Researcher: The target is the ryanodine receptor Ryr from bacteria, possibly a single domain of it: MGATTRDRPPEPGSGGAAAYIPRPIDTAGVEVPPGVSELTELLARNTHENWAAGRLADGWRWGPVRDDERREHPCLVPYDELPEEEREYDRRTALETVRTLLALGYRIVKP

The starting nanobody, numbered sequentially along its chain, is: QVQLVESGGGLVQAGGSLRLSCAASGFMGSILHLAWFRRAPGKEREFVAAIGKNRGRTFYTDSVKGRFTISRDHAKNTVSLQMNSLRPEDTAVYYCAALEGINKHGPITVYWGQGTRVTVSA

In silico complex, binder last:
Amino acid sequence: MGATTRDRPPEPGSGGAAAYIPRPIDTAGVEVPPGVSELTELLARNTHENWAAGRLADGWRWGPVRDDERREHPCLVPYDELPEEEREYDRRTALETVRTLLALGYRIVKP
Amino acid sequence: QVQLVESGGGLVQAGGSLRLSCAASGFMGSILHLAWFRRAPGKEREFVAAIGKNRGRTFYTDSVKGRFTISRDHAKNTVSLQMNSLRPEDTAVYYCAALEGINKHGPITVYWGQGTRVTVSA
Repeated sequence: MGATTRDRPPEPGSGGAAAYIPRPIDTAGVEVPPGVSELTELLARNTHENWAAGRLADGWRWGPVRDDERREHPCLVPYDELPEEEREYDRRTALETVRTLLALGYRIVKP
Repeated sequence: QVQLVESGGGLVQAGGSLRLSCAASGFMGSILHLAWFRRAPGKEREFVAAIGKNRGRTFYTDSVKGRFTISRDHAKNTVSLQMNSLRPEDTAVYYCAALEGINKHGPITVYWGQGTRVTVSA
């Protein structure tokens, strides 16, 4: 499986040119080391904290519903105050990033 | 799939108090906050107060801070709004709401109760 960063875009004039078809890197066969599983919660928390810090720096604040004009978002709370389904989303996102690195042939080591 | 039933509305004199209650049922796993909104005659529905479902952090619109207290009974999925020092401008239909969010980039779904009327007489 080669690196996907060199994939060419679809040729102009293909039938269905308006249709976007996502092509994520195939990570189905990736075996996750036990140490990486331990890191999943830490990485999920950090992903949320970075998102929240960026929003707050851009003048966003908490509001009951997302409102882009007022720059309000209800998830601007600590990670531990998020519902389980929201935290699970962050875990899956973090884990899939790690699985992608492994699928691309990288190794994760702690010196 | 969340159902919300409000109670406790009524007529009260200015300066008085009233306690609203809301029983929430159904799947709550993706709910961020339980909240109260209100709609005054001729106006749009506005945010009043919210409480976090997991840790109980509270939020209030400025006009009710110090007068209203939102609370929840963890065991019963019940949210309450204690309204003190009521003013005629607090007259509205009060709606319980559950605020659902599944990822930070998606829209927030709001589940509404049917509302309970609060009238504050001068």

Modeller: Every structure and outcome here is a computed prediction, not a laboratory measurement.

Researcher: What does I108P do in the binder's CDR3?

Modeller: It ranks worse, so the starting design remains the reference against which variants are built and compared. I108 rests against the target's V65 and P74, whereas the proline variant cannot be placed reliably. Proline may remove useful hydrophobic bulk or restrict the loop's backbone.

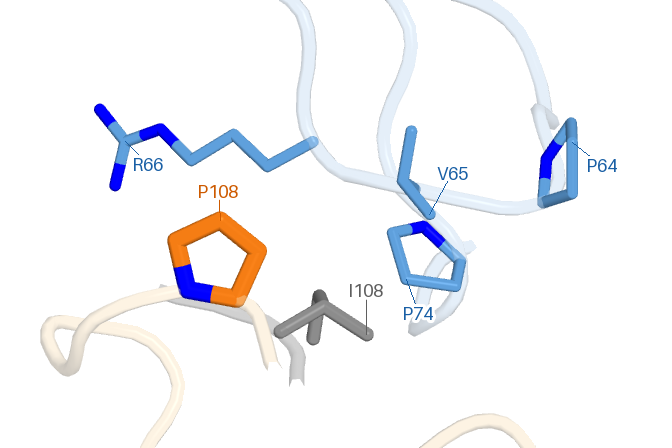
I108P laid onto the earlier design's pose, with the old side chain gray, the new one orange and target residues P64, V65, R66 and P74 blue. Throughout, dashed lines are the polar contacts of just the one model drawn; the discussion ignores those that don't recur across predictions.

Researcher: What about N54R, in CDR2?

Modeller: This variant is predicted to bind more tightly and becomes the reference. Asparagine touches the target's E81 and hydrogen-bonds to the L82 backbone. Arginine instead bonds to the target's D80 backbone and lies against R87. Its reach and the acidic surroundings may outweigh the cost of bringing two positive charges together.

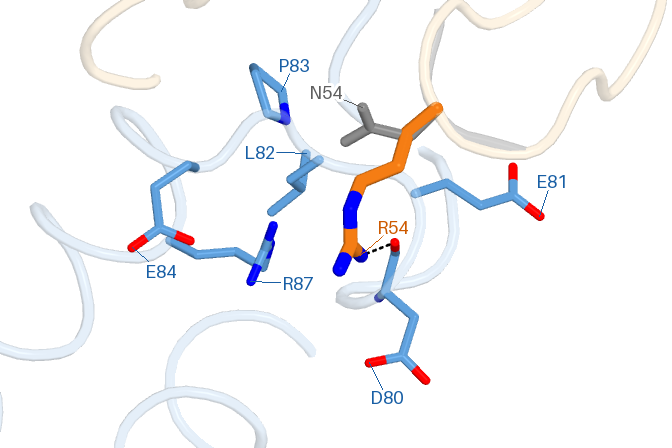
N54R with target residues D80 through E84 and R87.

Researcher: How does R57S, in the same loop, fare?

Modeller: It is computed to be unfavorable. R57 contacts the target's P78 and forms a salt bridge with E81, while serine leaves the binding arrangement uncertain. A short, neutral side chain cannot supply that charge pairing, which probably explains the loss.

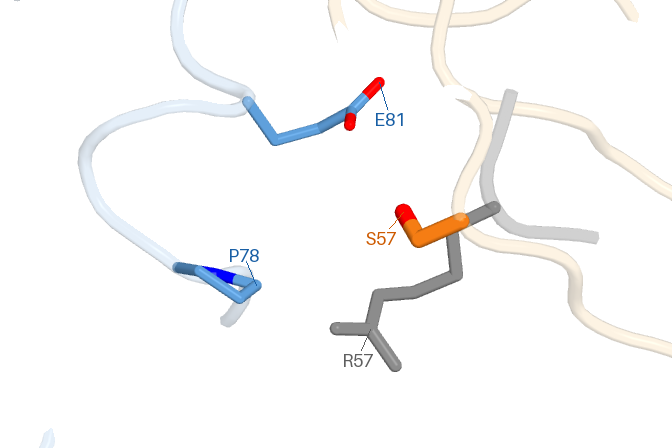
R57S with target residues P78 and E81.

Researcher: And a longer side chain in CDR2, with A50M?

Modeller: That ranks far worse. A50 sits against the target's W62, and with methionine no dependable pose emerges. The binder's H33, F47 and F59 also gather around that tryptophan, so there is probably little room for anything larger.

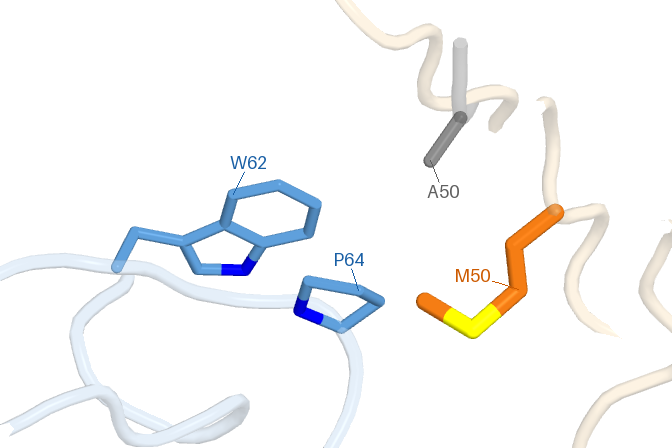
A50M with target residues W62 and P64.

Researcher: What happens with S30Y in CDR1?

Modeller: The variant is predicted to bind more weakly. Serine only grazes the target's P83 and E85, whereas tyrosine settles against E85. More contact need not help: covering a carboxylate with a bulky ring may cost it favorable interactions with water.

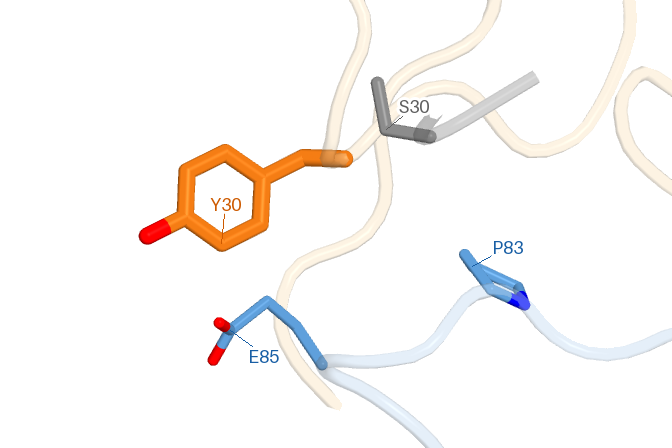
S30Y with target residues P83 and E85.

Researcher: How does I108L compare, back in CDR3?

Modeller: It ranks worse. Isoleucine's fit against the target's V65 and P74 gives way to an uncertain pose. Leucine has the same size and similar hydrophobicity, so this result and the proline one suggest that isoleucine's particular shape matters.

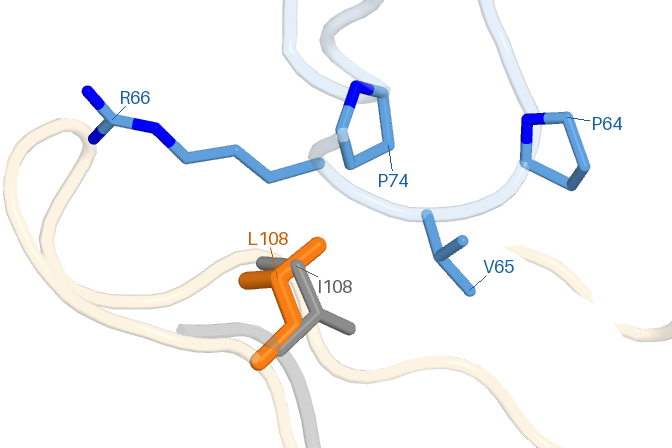
I108L with target residues P64, V65, R66 and P74.

Researcher: And the opposite replacement elsewhere in CDR3, L99I?

Modeller: It is computed to be favorable and joins R54 in the reference. Leucine contacts the target's P64, while isoleucine meets P74. Elsewhere, binder F27 gains contact with target E85, binder I108 with target R66, and binder K104 hydrogen-bonds to target H48. Branching nearer the backbone may seat the loop better against this proline-rich surface.

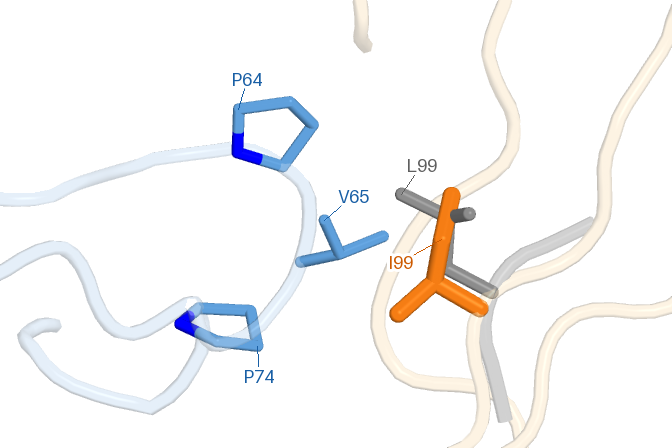
L99I with target residues P64, V65 and P74.

Researcher: What comes of R55H in CDR2?

Modeller: It is predicted to bind more weakly. Arginine lies along the target's D80 and E81. Histidine still touches E81 and hydrogen-bonds to the D80 backbone, but it is mostly uncharged at neutral pH, so it probably complements this acidic pair less well.

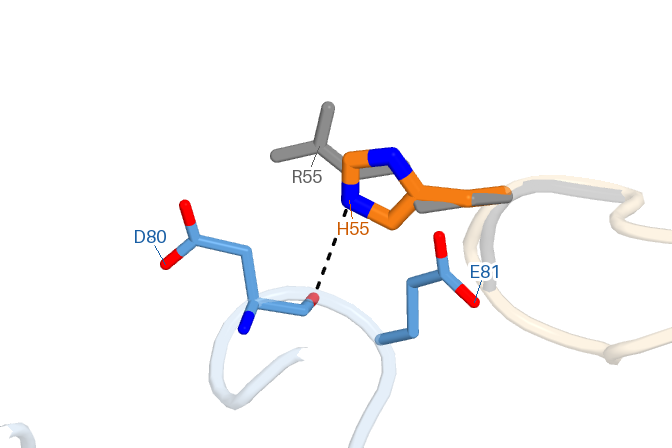
R55H with target residues D80 and E81.

Researcher: Suppose its neighbor becomes aromatic, with R54F?

Modeller: That ranks worse, and R54 stays. Phenylalanine leans on the target's L82 and P83, giving up arginine's hydrogen bond to the D80 backbone and its contacts with E81 and R87. Together with the asparagine comparison, this suggests a preference for a long, positive hydrogen-bond donor.

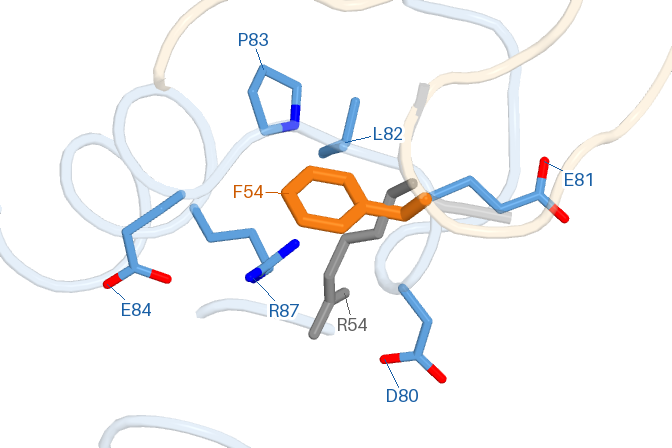
R54F with target residues D80 through E84 and R87.

Researcher: What does removing a CDR3 side chain with H105G do?

Modeller: It is computed to be unfavorable. Both residues hydrogen-bond through their backbone to the target's R66, so the contacts don't explain the difference. Glycine might make the loop more flexible and costlier to hold in place.

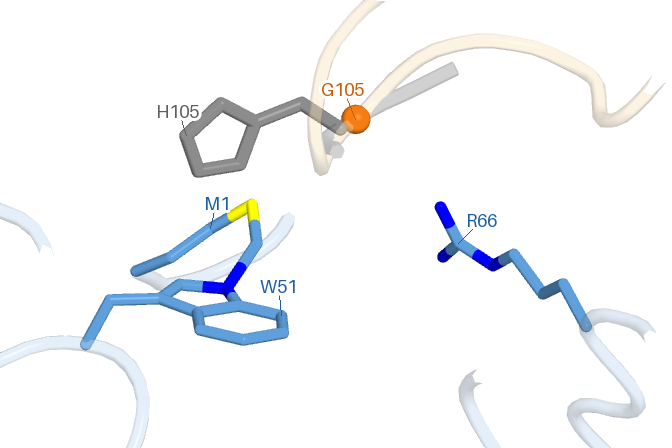
H105G with target residues M1, W51 and R66.

Researcher: And L32A, in CDR1?

Modeller: This variant is predicted to bind more weakly. Leucine spans the target's P74, C75, L82 and P83, of which alanine reaches only P83. Binder H33 also loses contact with target P74, and binder K104 its backbone hydrogen bond to target E86. New contacts from the binder's I102 and I108 apparently cannot make up for uncovering that hydrophobic patch.

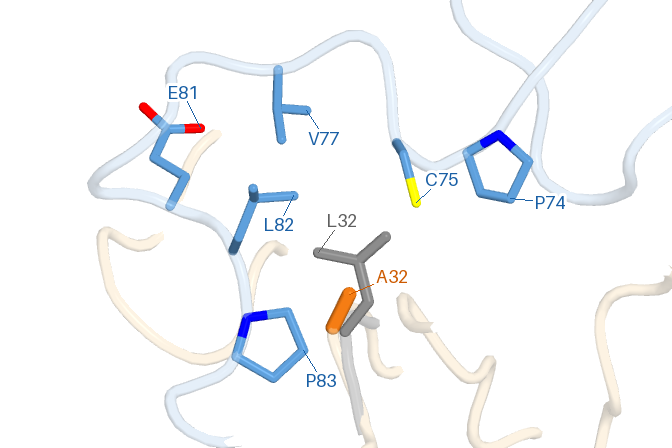
L32A with target residues P74, C75, V77, E81, L82 and P83.

Researcher: Where does F27L, also in CDR1, rank?

Modeller: About level with the reference, which keeps F27. Phenylalanine touches the target's E85, while leucine finds no lasting partner, and binder R55 loses contact with target D80. Those contacts seem to contribute little here.

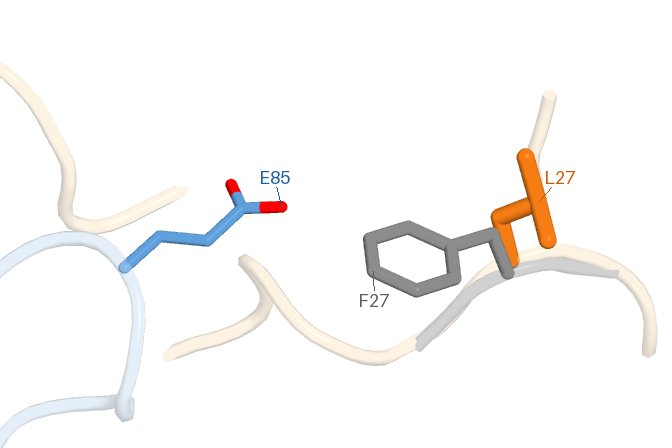
F27L with target residue E85.

Researcher: What is the effect of G52N in CDR2?

Modeller: It ranks better and is carried forward. Glycine makes no stable contact, but asparagine reaches the target's E81 and hydrogen-bonds to its backbone, a plausible source of the gain. Other contacts rearrange too: binder H33 trades packing against target P74 for a hydrogen bond to its backbone, while binder K104 loses its backbone bond to target E86.

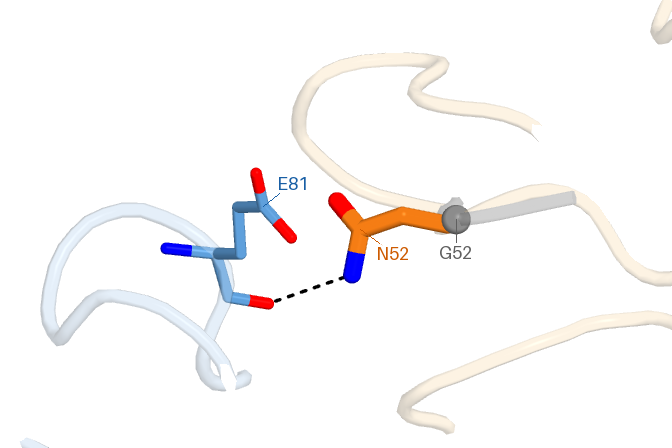
G52N with target residue E81.

Researcher: How about G29Q in CDR1?

Modeller: It is computed to be roughly neutral, so G29 stays. Either residue only skims the target's P83, E84 and E85, suggesting that the added side chain finds little to engage.

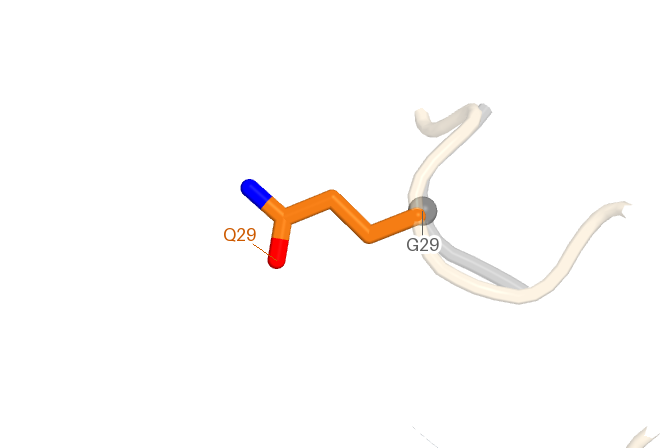
G29Q, with no target residue close enough to be drawn.

Researcher: What if I31D puts a charge into that loop?

Modeller: The variant is predicted to bind far more weakly. Isoleucine hardly reaches the target's P83. Aspartate makes fuller contact, but the binder shifts: its L32 leaves target P74 and C75, and its F27 leaves target E85, although new contacts form with target V65 and V77. Isoleucine may support the loop's shape, and a negative charge probably suits this acidic region poorly.

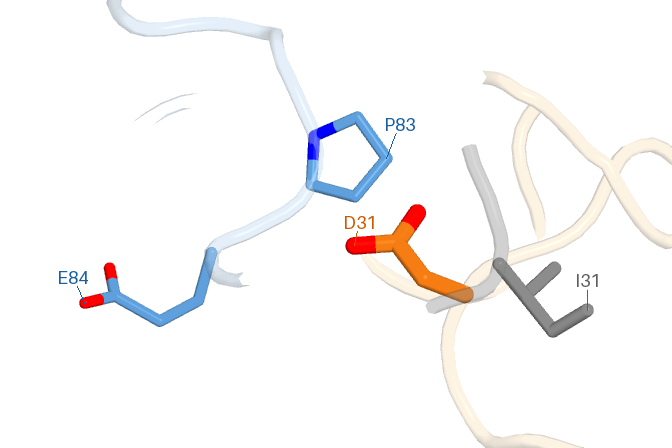
I31D with target residues P83 and E84.

Researcher: Returning to CDR3, how does H105L do?

Modeller: It ranks about the same, and the reference keeps histidine. Leucine preserves the backbone hydrogen bond to the target's R66 but gives up contact with W51, and binder K104 loses packing against target E86. Given the glycine result, having a side chain here may matter more than its identity.

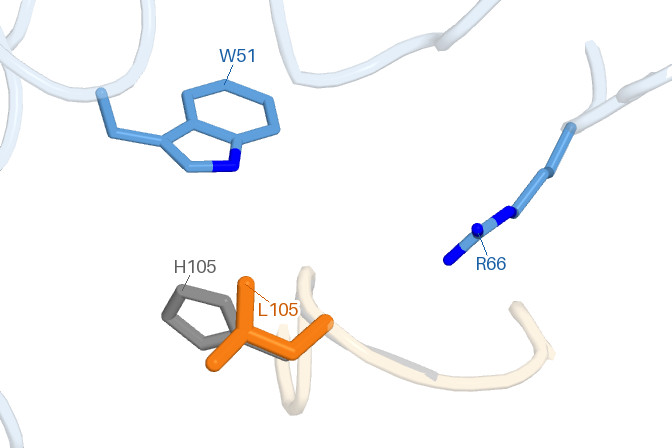
H105L with target residues W51 and R66.

Researcher: And G101V, in the same loop?

Modeller: It is predicted to bind more tightly and becomes the reference. Glycine merely brushes the target's C75, P83 and E86, whereas valine nestles against C75, probably filling a small hydrophobic gap. Binder K104 regains its backbone bond to target E86, and binder S30 and N103 meet target E85 and Y89, respectively. The binder's I99 and I102 give up some contacts.

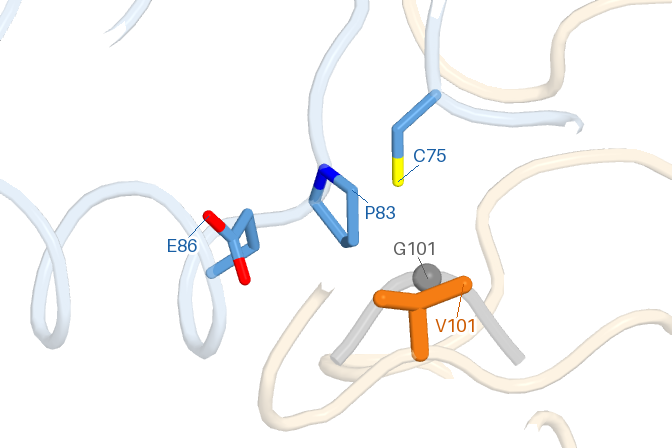
G101V with target residues C75, P83 and E86.

Researcher: What does I31H do in CDR1?

Modeller: It is computed to be unfavorable. Both residues scarcely touch the target's P83, and binder R57 even gains contact with target P78, so the contacts offer no explanation. As with aspartate, the loop may miss isoleucine's hydrophobic support.

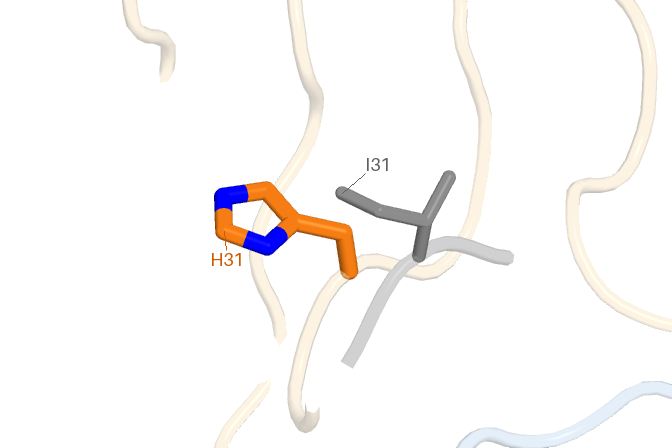
I31H, with no target residue close enough to be drawn.

Researcher: How does A50I fare in CDR2?

Modeller: It ranks worse. Isoleucine keeps alanine's contact with the target's W62 and adds P64, but binder H33 loses its hydrogen bond and packing with W62, and binder F47 also parts from that ring. Extra bulk seems to displace the neighbors, which would fit the methionine result too.

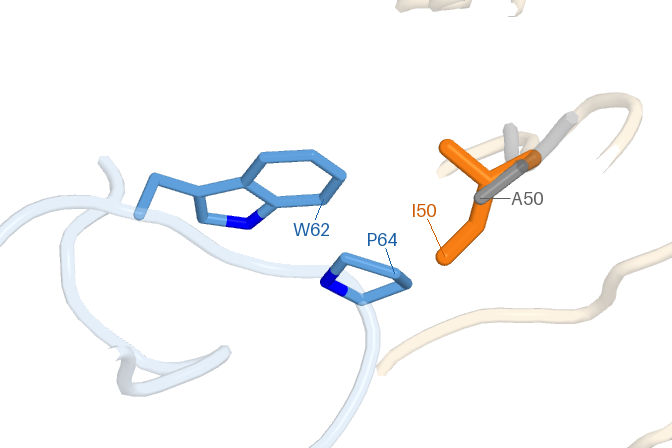
A50I with target residues W62 and P64.

Researcher: Which design is best overall?

Modeller: The one carrying G52N, N54R, L99I and G101V. It ranks far better than the start, and its interface is predicted with confidence. Its sequence is: QVQLVESGGGLVQAGGSLRLSCAASGFMGSILHLAWFRRAPGKEREFVAAINKRRGRTFYTDSVKGRFTISRDHAKNTVSLQMNSLRPEDTAVYYCAAIEVINKHGPITVYWGQGTRVTVSA

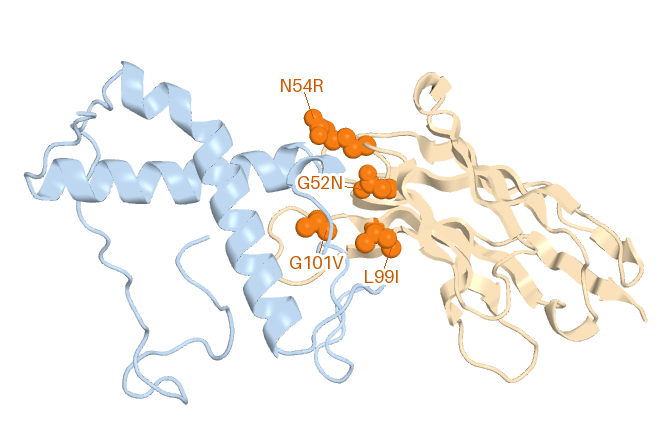
The whole final complex, with the target pale blue, the binder pale orange and the side chains that differ from the start as orange spheres.

Researcher: What does this target want from a binder?

Modeller: The predictions favor hydrogen-bond donors and positive charge facing the target's D80 and E81, supplied by the binder's N52, R54, R55 and R57. Around the target's P74 and C75, they favor well-fitted hydrophobic side chains: binder L32, I99, V101 and I108. The target's W62 is best met by a small A50 among the binder's H33, F47 and F59, with framework F37 and F47 covering target P64. Binder K104 forms salt bridges with target E86 and D90, though no variant tests it directly.

In the binder, the predictions argue against bulk at 50, tyrosine at 30, aspartate or histidine at 31, and glycine at 105. They also disfavor trimming L32, removing the CDR2 arginines, or changing the shape of I108, even to leucine.